User: Which surface does this minibinder cover on its target, a Streptomyces DNA primase/polymerase bifunctional N-terminal domain-containing protein?

Target: MTSTLLPRTHPGCAWLTETLLDPSPAYAGWQRERLAPVPSTGIWRVVEAPLYPSIDALCVLRMSGNAGPVLGSSDARRAWWLVAAGTATLLADVPGAVVHPGGWVLDCPAPGIGAGGRTWLHPPYGTGLLTPARLLREALLDAREMEVMER

Starting binder: MDRRAERWLELLEAIAEEFLYHAENPPQIGSAIREVKGWLEVFVEWMEERRRARRRRDDDDDEEEEEEEEEE

Modelled complex:
């Protein structure tokens, strides 16, 4: 077992683990290119949504500088967005979206590395920036409308 | 190239840049290439699904146009 982290310590690794009592199991899993369980905190919640609309939404949010962390899985055709805890219910009525409760565990790879079929499509960079829930809602709904128009 | 496909390609490039920037040794470079290839395959699959959907819509439009022309 090597102790070398890849790349040394992506700033998102520290951010994801900063509230854990013991981050060592998460880092050990990431060193082996495995998923690590990261529970949602009192600061953020996970909103799960369909992958293709999420990629479309992410493309738009990146252009306006509003994209926060989002994890994607091609196998599951799903994405997991981190949003501020007090705002997550704004996403409850978005088609295909699931708003996960506080304490829900996100199984994720280290930022900058993929594992278990999951990749950070936009990693946490350690700044604490989260996708504004209202903008995420608008982007996901717009992505669905664009899909219909292209039919 | 349409705007939606261009945005997806830009995202794929950003993902690739993120992985390659952080890859510092041969195993990490190999892992980065594998991840980028996986997401390229997602992009290709999306384009194929979109192409099938456009073909189906175009067939419906052609059928409607044919019916309108018959009314003339």
């Amino acid at each position: 077992m090597t102790s070398t982290l890849l790349p040394r310590t992506h700033p998102g690794c520290a951010w994801l683990t900063e509230t854990l009592l013991d981050p060592s199991p998460a880092y050990a899993g990431w060193q082996r290119e495995r998923l690590a369980p990261v529970p949602s905190t009192g600061i953020w919640r996970v909103v799960e949504a369909p992958l293709y609309p999420s990629i479309d939404a992410l493309c738009v949010l990146r252009m306006s500088g509003n994209a926060g962390p989002v994890l994607g899985s091609s196998d599951a055709r799903r994405a997991w967005w981190l949003v501020a805890a007090g705002t997550a219910t704004l996403l409850a009525d978005v088609p295909g979206a699931v708003v996960h409760p506080g304490g829900w565990v996100l199984d994720c790879p280290a930022p900058g590395i993929g594992a278990g079929g999951r990749t950070w499509l936009h990693p946490p960079y350690g700044t604490g920036l989260l996708t504004p829930a209202r903008l995420l809602r608008e982007a996901l709904l717009d992505a669905r409308e664009m899909e219909v128009m292209e039919r | 190239m349409d705007r939606r496909a261009e945005r997806w390609l830009e995202l794929l490039e950003a993902i690739a840049e993120e992985f390659l920037y952080h890859a510092e040794n041969p195993p990490q470079i190999g892992s980065a290439i594998r991840e980028v290839k996986g997401w390229l395959e997602v992009f290709v699959e999306w384009m194929e699904e979109r192409r099938r959907a456009r073909r189906r819509r175009d067939d419906d439009d052609d059928e409607e146009e044919e019916e309108e022309e018959e009314e003339e």

Advisor: Its two helices cover the target's helical stretch from L51 to M63, neighboring strands and loops, and the acidic E150 near the C-terminus. All structures and binding effects here are computed predictions, not experimental findings. Each mutant is compared with the reference, the best design so far.

User: What do F19T and S31N do to the binder?

Advisor: The pair is predicted to be neutral. In helix 1, the smaller threonine gives up phenylalanine's packing on the target's G112 to G114 and T119, only grazing G112. In helix 2, N31 gains a hydrogen bond to the target's G114 backbone, which may compensate. Neither edit is kept.

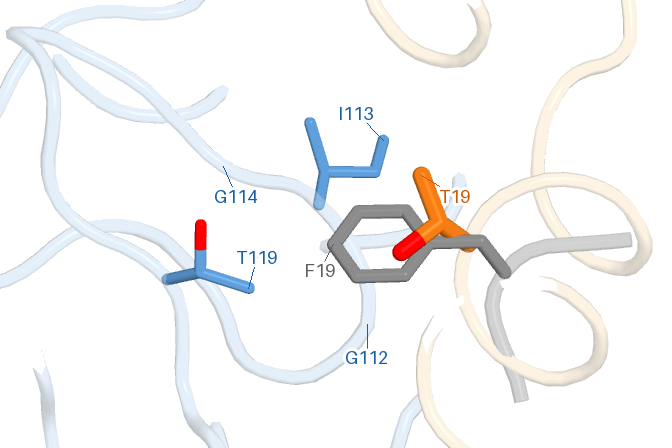
F19T beside the target's G112, I113, G114 and T119, with the old side chain gray, the new orange and target residues blue. These views use one predicted model apiece and draw its polar contacts as dashes; some don't hold up in repeat predictions, and the text doesn't count them.

User: And E49D with R57E?

Advisor: This mutant is predicted to bind worse. In helix 2, the shorter D49 loses the salt bridge to the target's R77, and E57 loses arginine's packing and backbone hydrogen bond with the target's E150. An acid near E150 may also be repelled, but the edits' effects cannot be separated.

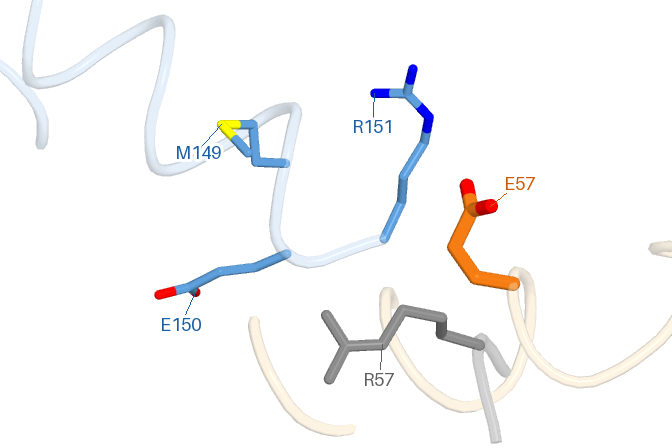
R57E near the target's M149, E150 and R151.

User: What about H22P?

Advisor: It is predicted to impair binding severely. Histidine rests against the target's H10, whereas the mutant has no reliable pose. Proline lacks a backbone amide hydrogen and may distort the end of helix 1.

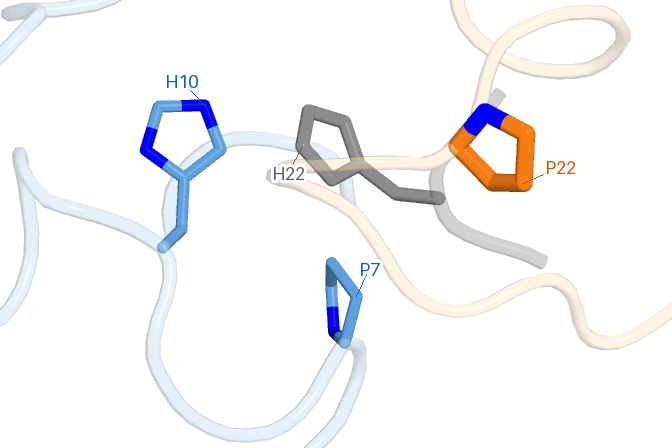
H22P, laid onto the reference pose, near the target's P7 and H10.

User: How does R4F fare?

Advisor: It scores below the reference. Early in helix 1, arginine forms salt bridges with the target's D56 and E150 and packs against M146. Phenylalanine touches D56 and M146 but cannot pair with acids, which probably explains the drop.

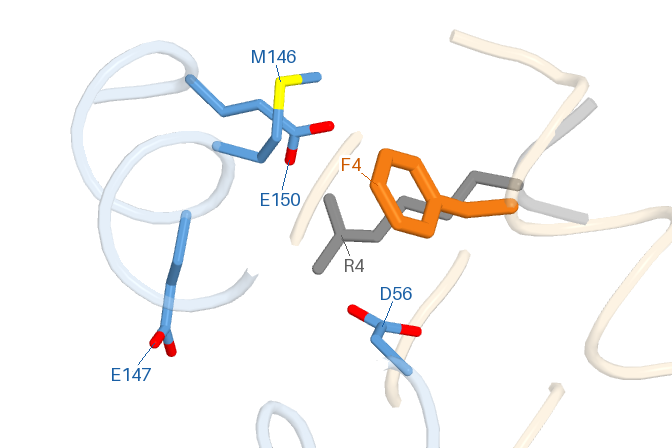
R4F with the target's D56, M146 and E150.

User: What happens with E35M?

Advisor: The edit is predicted to be deleterious. This helix 2 glutamate lies against the target's G114 and hydrogen-bonds to T119. Methionine only packs on T119, and the binder's W39 loses its own bond to that residue, suggesting that a polar side chain supports this patch.

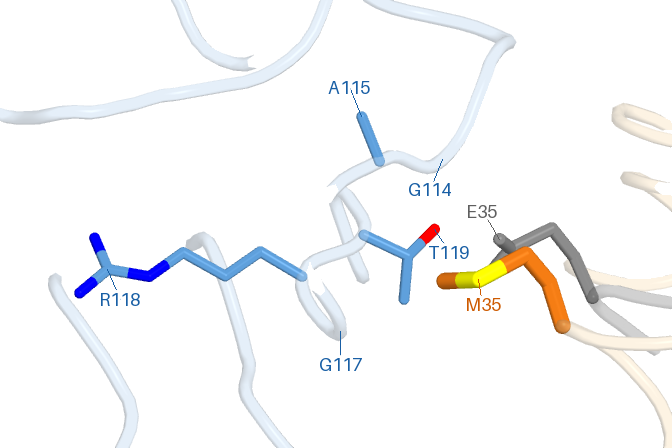
E35M near the target's G114 and T119.

User: And N25D with V42I?

Advisor: Predicted binding is essentially unchanged, so the reference stays. Loop position 25 has no lasting target contact either way. In helix 2, valine brushes the target's Y52 and S74, while the larger isoleucine settles against S74 without evident benefit.

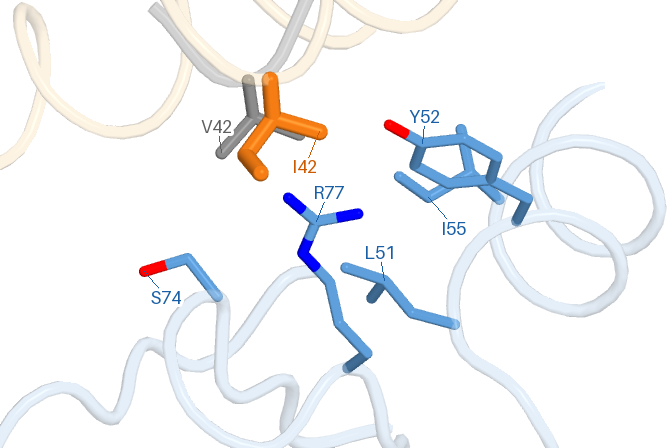
V42I near the target's Y52 and S74.

User: What about R4D and R54Q?

Advisor: Together they are predicted to impair binding. D4 forfeits arginine's salt bridges and merely grazes the target's C59, while Q54 in helix 2 loses a faint touch on the target's E150. The pose shifts, and the binder's R50 also loses its bridge to E150. As with R4F, removing the positive charge at position 4 is a plausible cause.

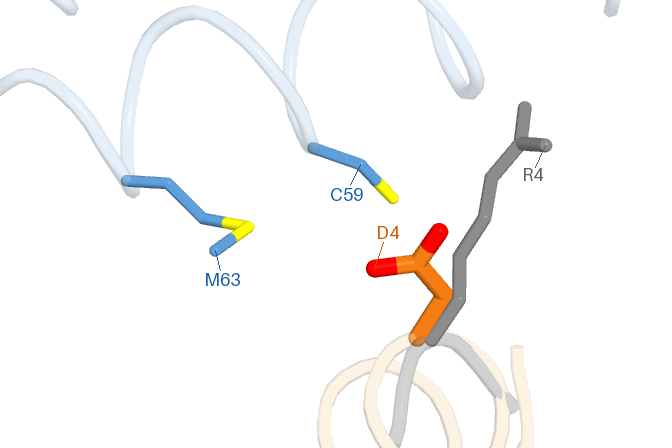
R4D near the target's C59 and M63, with the old binder laid onto the new pose.

User: How does E45S compare?

Advisor: It is predicted to bind worse. Glutamate reaches from helix 2 to form a salt bridge with the target's R77. Serine only skims the target's Y52 and is probably too short to engage this patch.

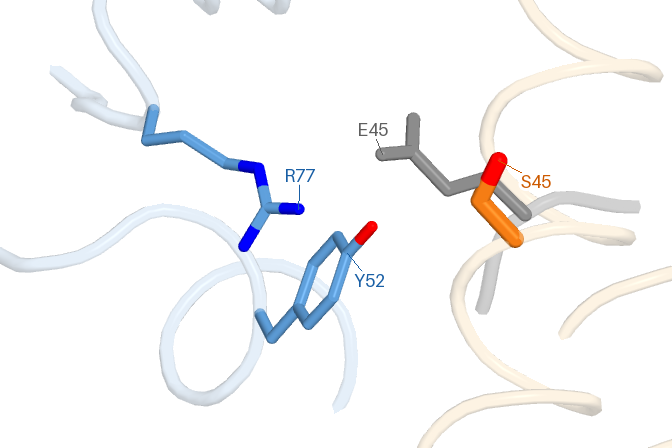
E45S with the target's Y52 and R77.

User: What do L11E and E18L do?

Advisor: The mutant scores far below the reference and has no dependable pose. In helix 1, L11 normally nestles against the target's L58, C59 and R62, while E18 hydrogen-bonds to the target's H10. Burying a charge and removing that bond could both be costly.

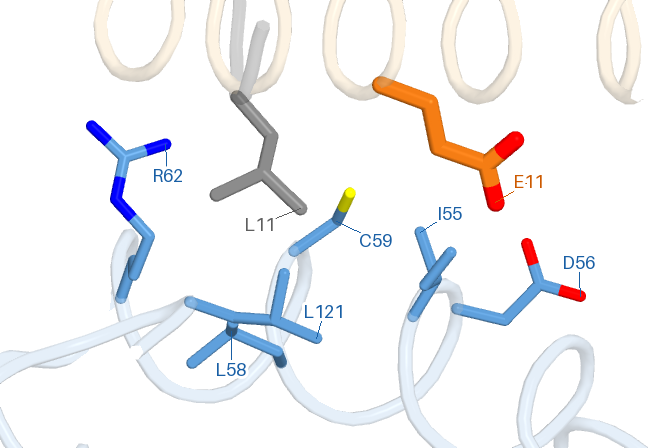
L11E, laid onto the reference pose, near the target's L58, C59 and R62.

User: And A14D with H22Y?

Advisor: This pair is predicted to improve binding. In helix 1, alanine scarcely reaches the target's R62, whereas aspartate forms a salt bridge with it. Tyrosine keeps histidine's contact with the target's H10 and spreads its larger ring onto R8 and G112. Either could account for the gain, and both enter the reference.

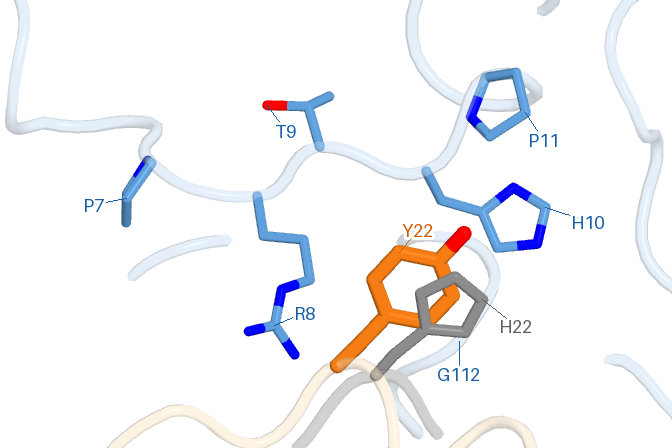
H22Y with the target's R8, H10 and G112.

User: What about W46M and E49R?

Advisor: They are predicted to be beneficial, and both carry forward. In helix 2, tryptophan packs on the target's Y52, while flexible methionine reaches I55 too. R49 trades the salt bridge with the target's R77 for packing on Y52, and the binder's E45 gains packing and a hydrogen bond there. Better coverage of Y52 and I55 may outweigh placing a like charge beside R77.

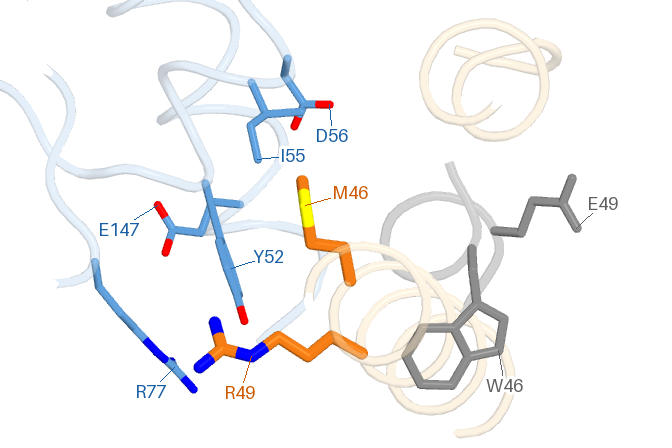
W46M and E49R near the target's Y52, I55 and R77, with the old binder laid onto the new pose.

User: How do F43H and R49K fare?

Advisor: This mutant is predicted to bind much worse, and its placement is uncertain. In the reference, helix 2 sets F43 against the target's I55 and R49 against its Y52. Histidine is more polar than phenylalanine, and lysine lacks arginine's flat end, so either contact could suffer.

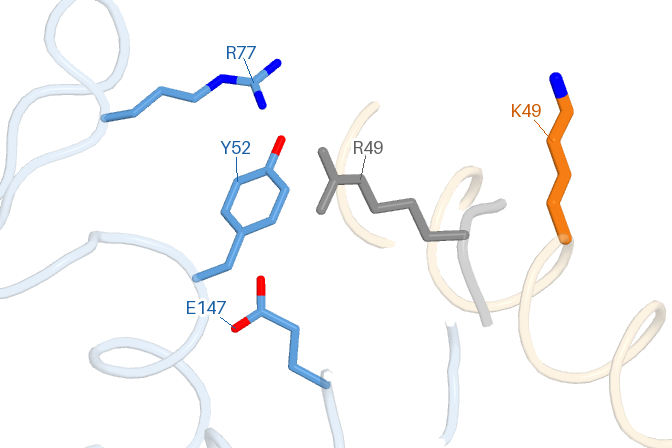
R49K, laid onto the reference pose, near the target's Y52 and R77.

User: And E48A?

Advisor: It is predicted to be neutral and is not kept. Neither side chain at this helix 2 position holds a target contact. The binder's E45 loses its hydrogen bond to the target's Y52 and its bridge to R77, so the contacts do not explain the steady outcome.

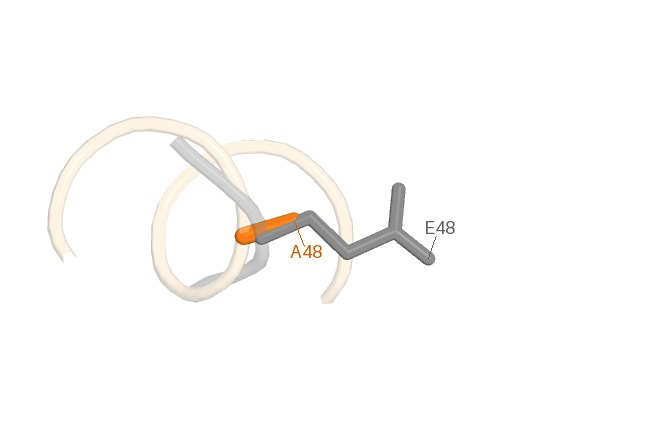
E48A, with no target residue close enough to draw.

User: What happens with R56H and R57V?

Advisor: The mutant scores about level with the reference, which stays. These arginines late in helix 2 hydrogen-bond to the target's backbone at R151 and M149, respectively, and neither replacement keeps a contact. Such peripheral bonds probably contribute little.

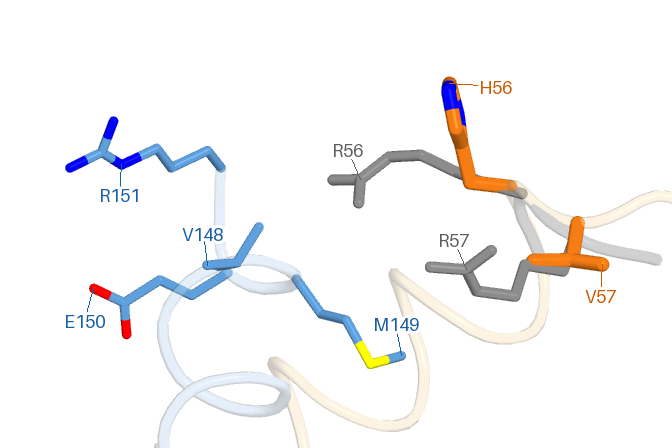
R56H and R57V near the target's M149, E150 and R151.

User: What about E10G?

Advisor: No real change in binding is predicted, and the edit is left out. Glutamate and glycine both only graze the target's R62 from helix 1, so there seems little to lose.

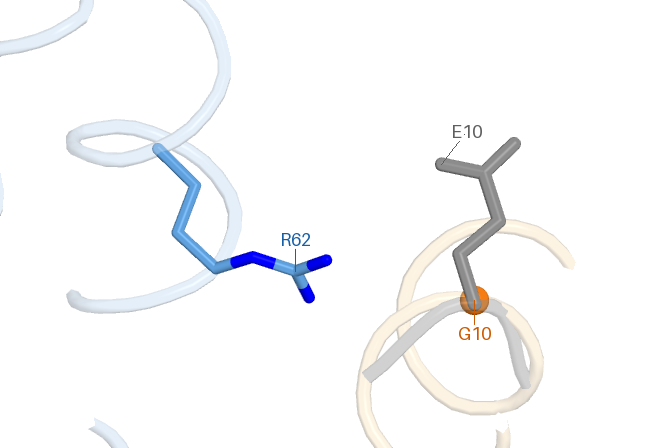
E10G near the target's R62.

User: And L11F with I15Y?

Advisor: The pair is predicted to be strongly deleterious, leaving no trustworthy pose. The binder's L11 fits against the target's L58, C59 and R62, and I15, a turn along helix 1, against the target's L121. Aromatic rings may be too bulky here, though neither edit is tested alone.

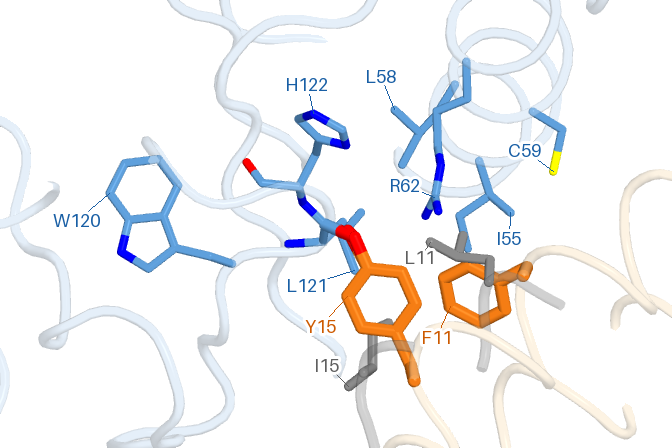
L11F and I15Y, laid onto the reference pose, near the target's L58, C59, R62 and L121.

User: How does F19L compare?

Advisor: It is predicted to bind better and joins the reference. Leucine retains phenylalanine's packing on the target's I113 and T119 but drops G112 and G114. Fewer contacts do not explain a gain. Leucine may simply fit more comfortably, while preserving packing that threonine loses.

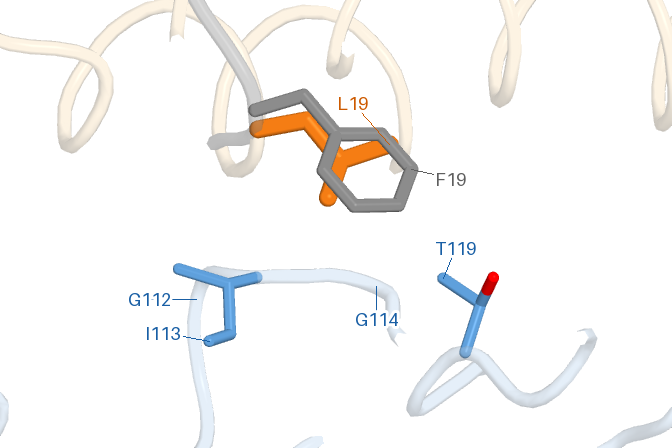
F19L with the target's G112, I113, G114 and T119.

User: Which design is best overall, and what does this target want?

Advisor: The best carries A14D, F19L, H22Y, W46M and E49R. It is predicted to bind far better than the start, with a confidently modelled interface.

Final binder: MDRRAERWLELLEDIAEELLYYAENPPQIGSAIREVKGWLEVFVEMMERRRRARRRRDDDDDEEEEEEEEEE

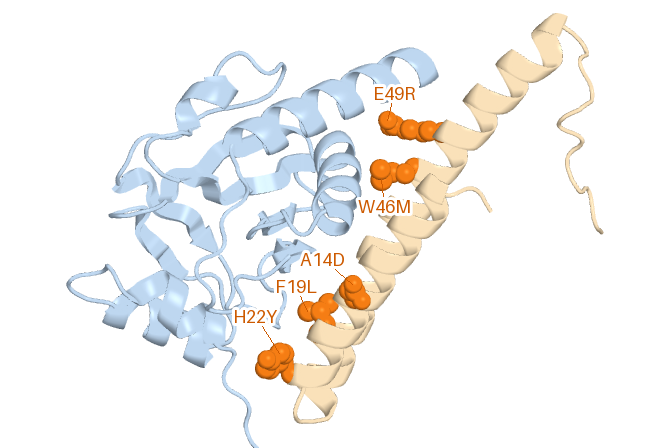
The final complex, with the target pale blue, the binder pale orange and side chains that differ from the start as orange spheres.

On binder helix 1, the predictions favor arginine at 4 for the target's D56 and E150, and medium-sized aliphatic residues at 11, 15 and 19. Aspartate at 14, facing the target's R62, and tyrosine at 22, by its H10, are favored as a pair.

On helix 2, they favor glutamate at 35 for the target's T119, and F43, E45, M46 and R49 around the target's Y52 and I55, although only E45 among those four is edited alone. The binder's W39 packs broadly, including on the target's L51 and L121, but is never varied. Binder positions 10, 25, 48 and 56 appear tolerant.

The predictions argue against proline at 22, losing the positive charge at 4, methionine at 35 and serine at 45. With less certainty, because these edits come in pairs, they also discourage charge or bulk at 11, a ring at 15, histidine at 43 and an acid at 57.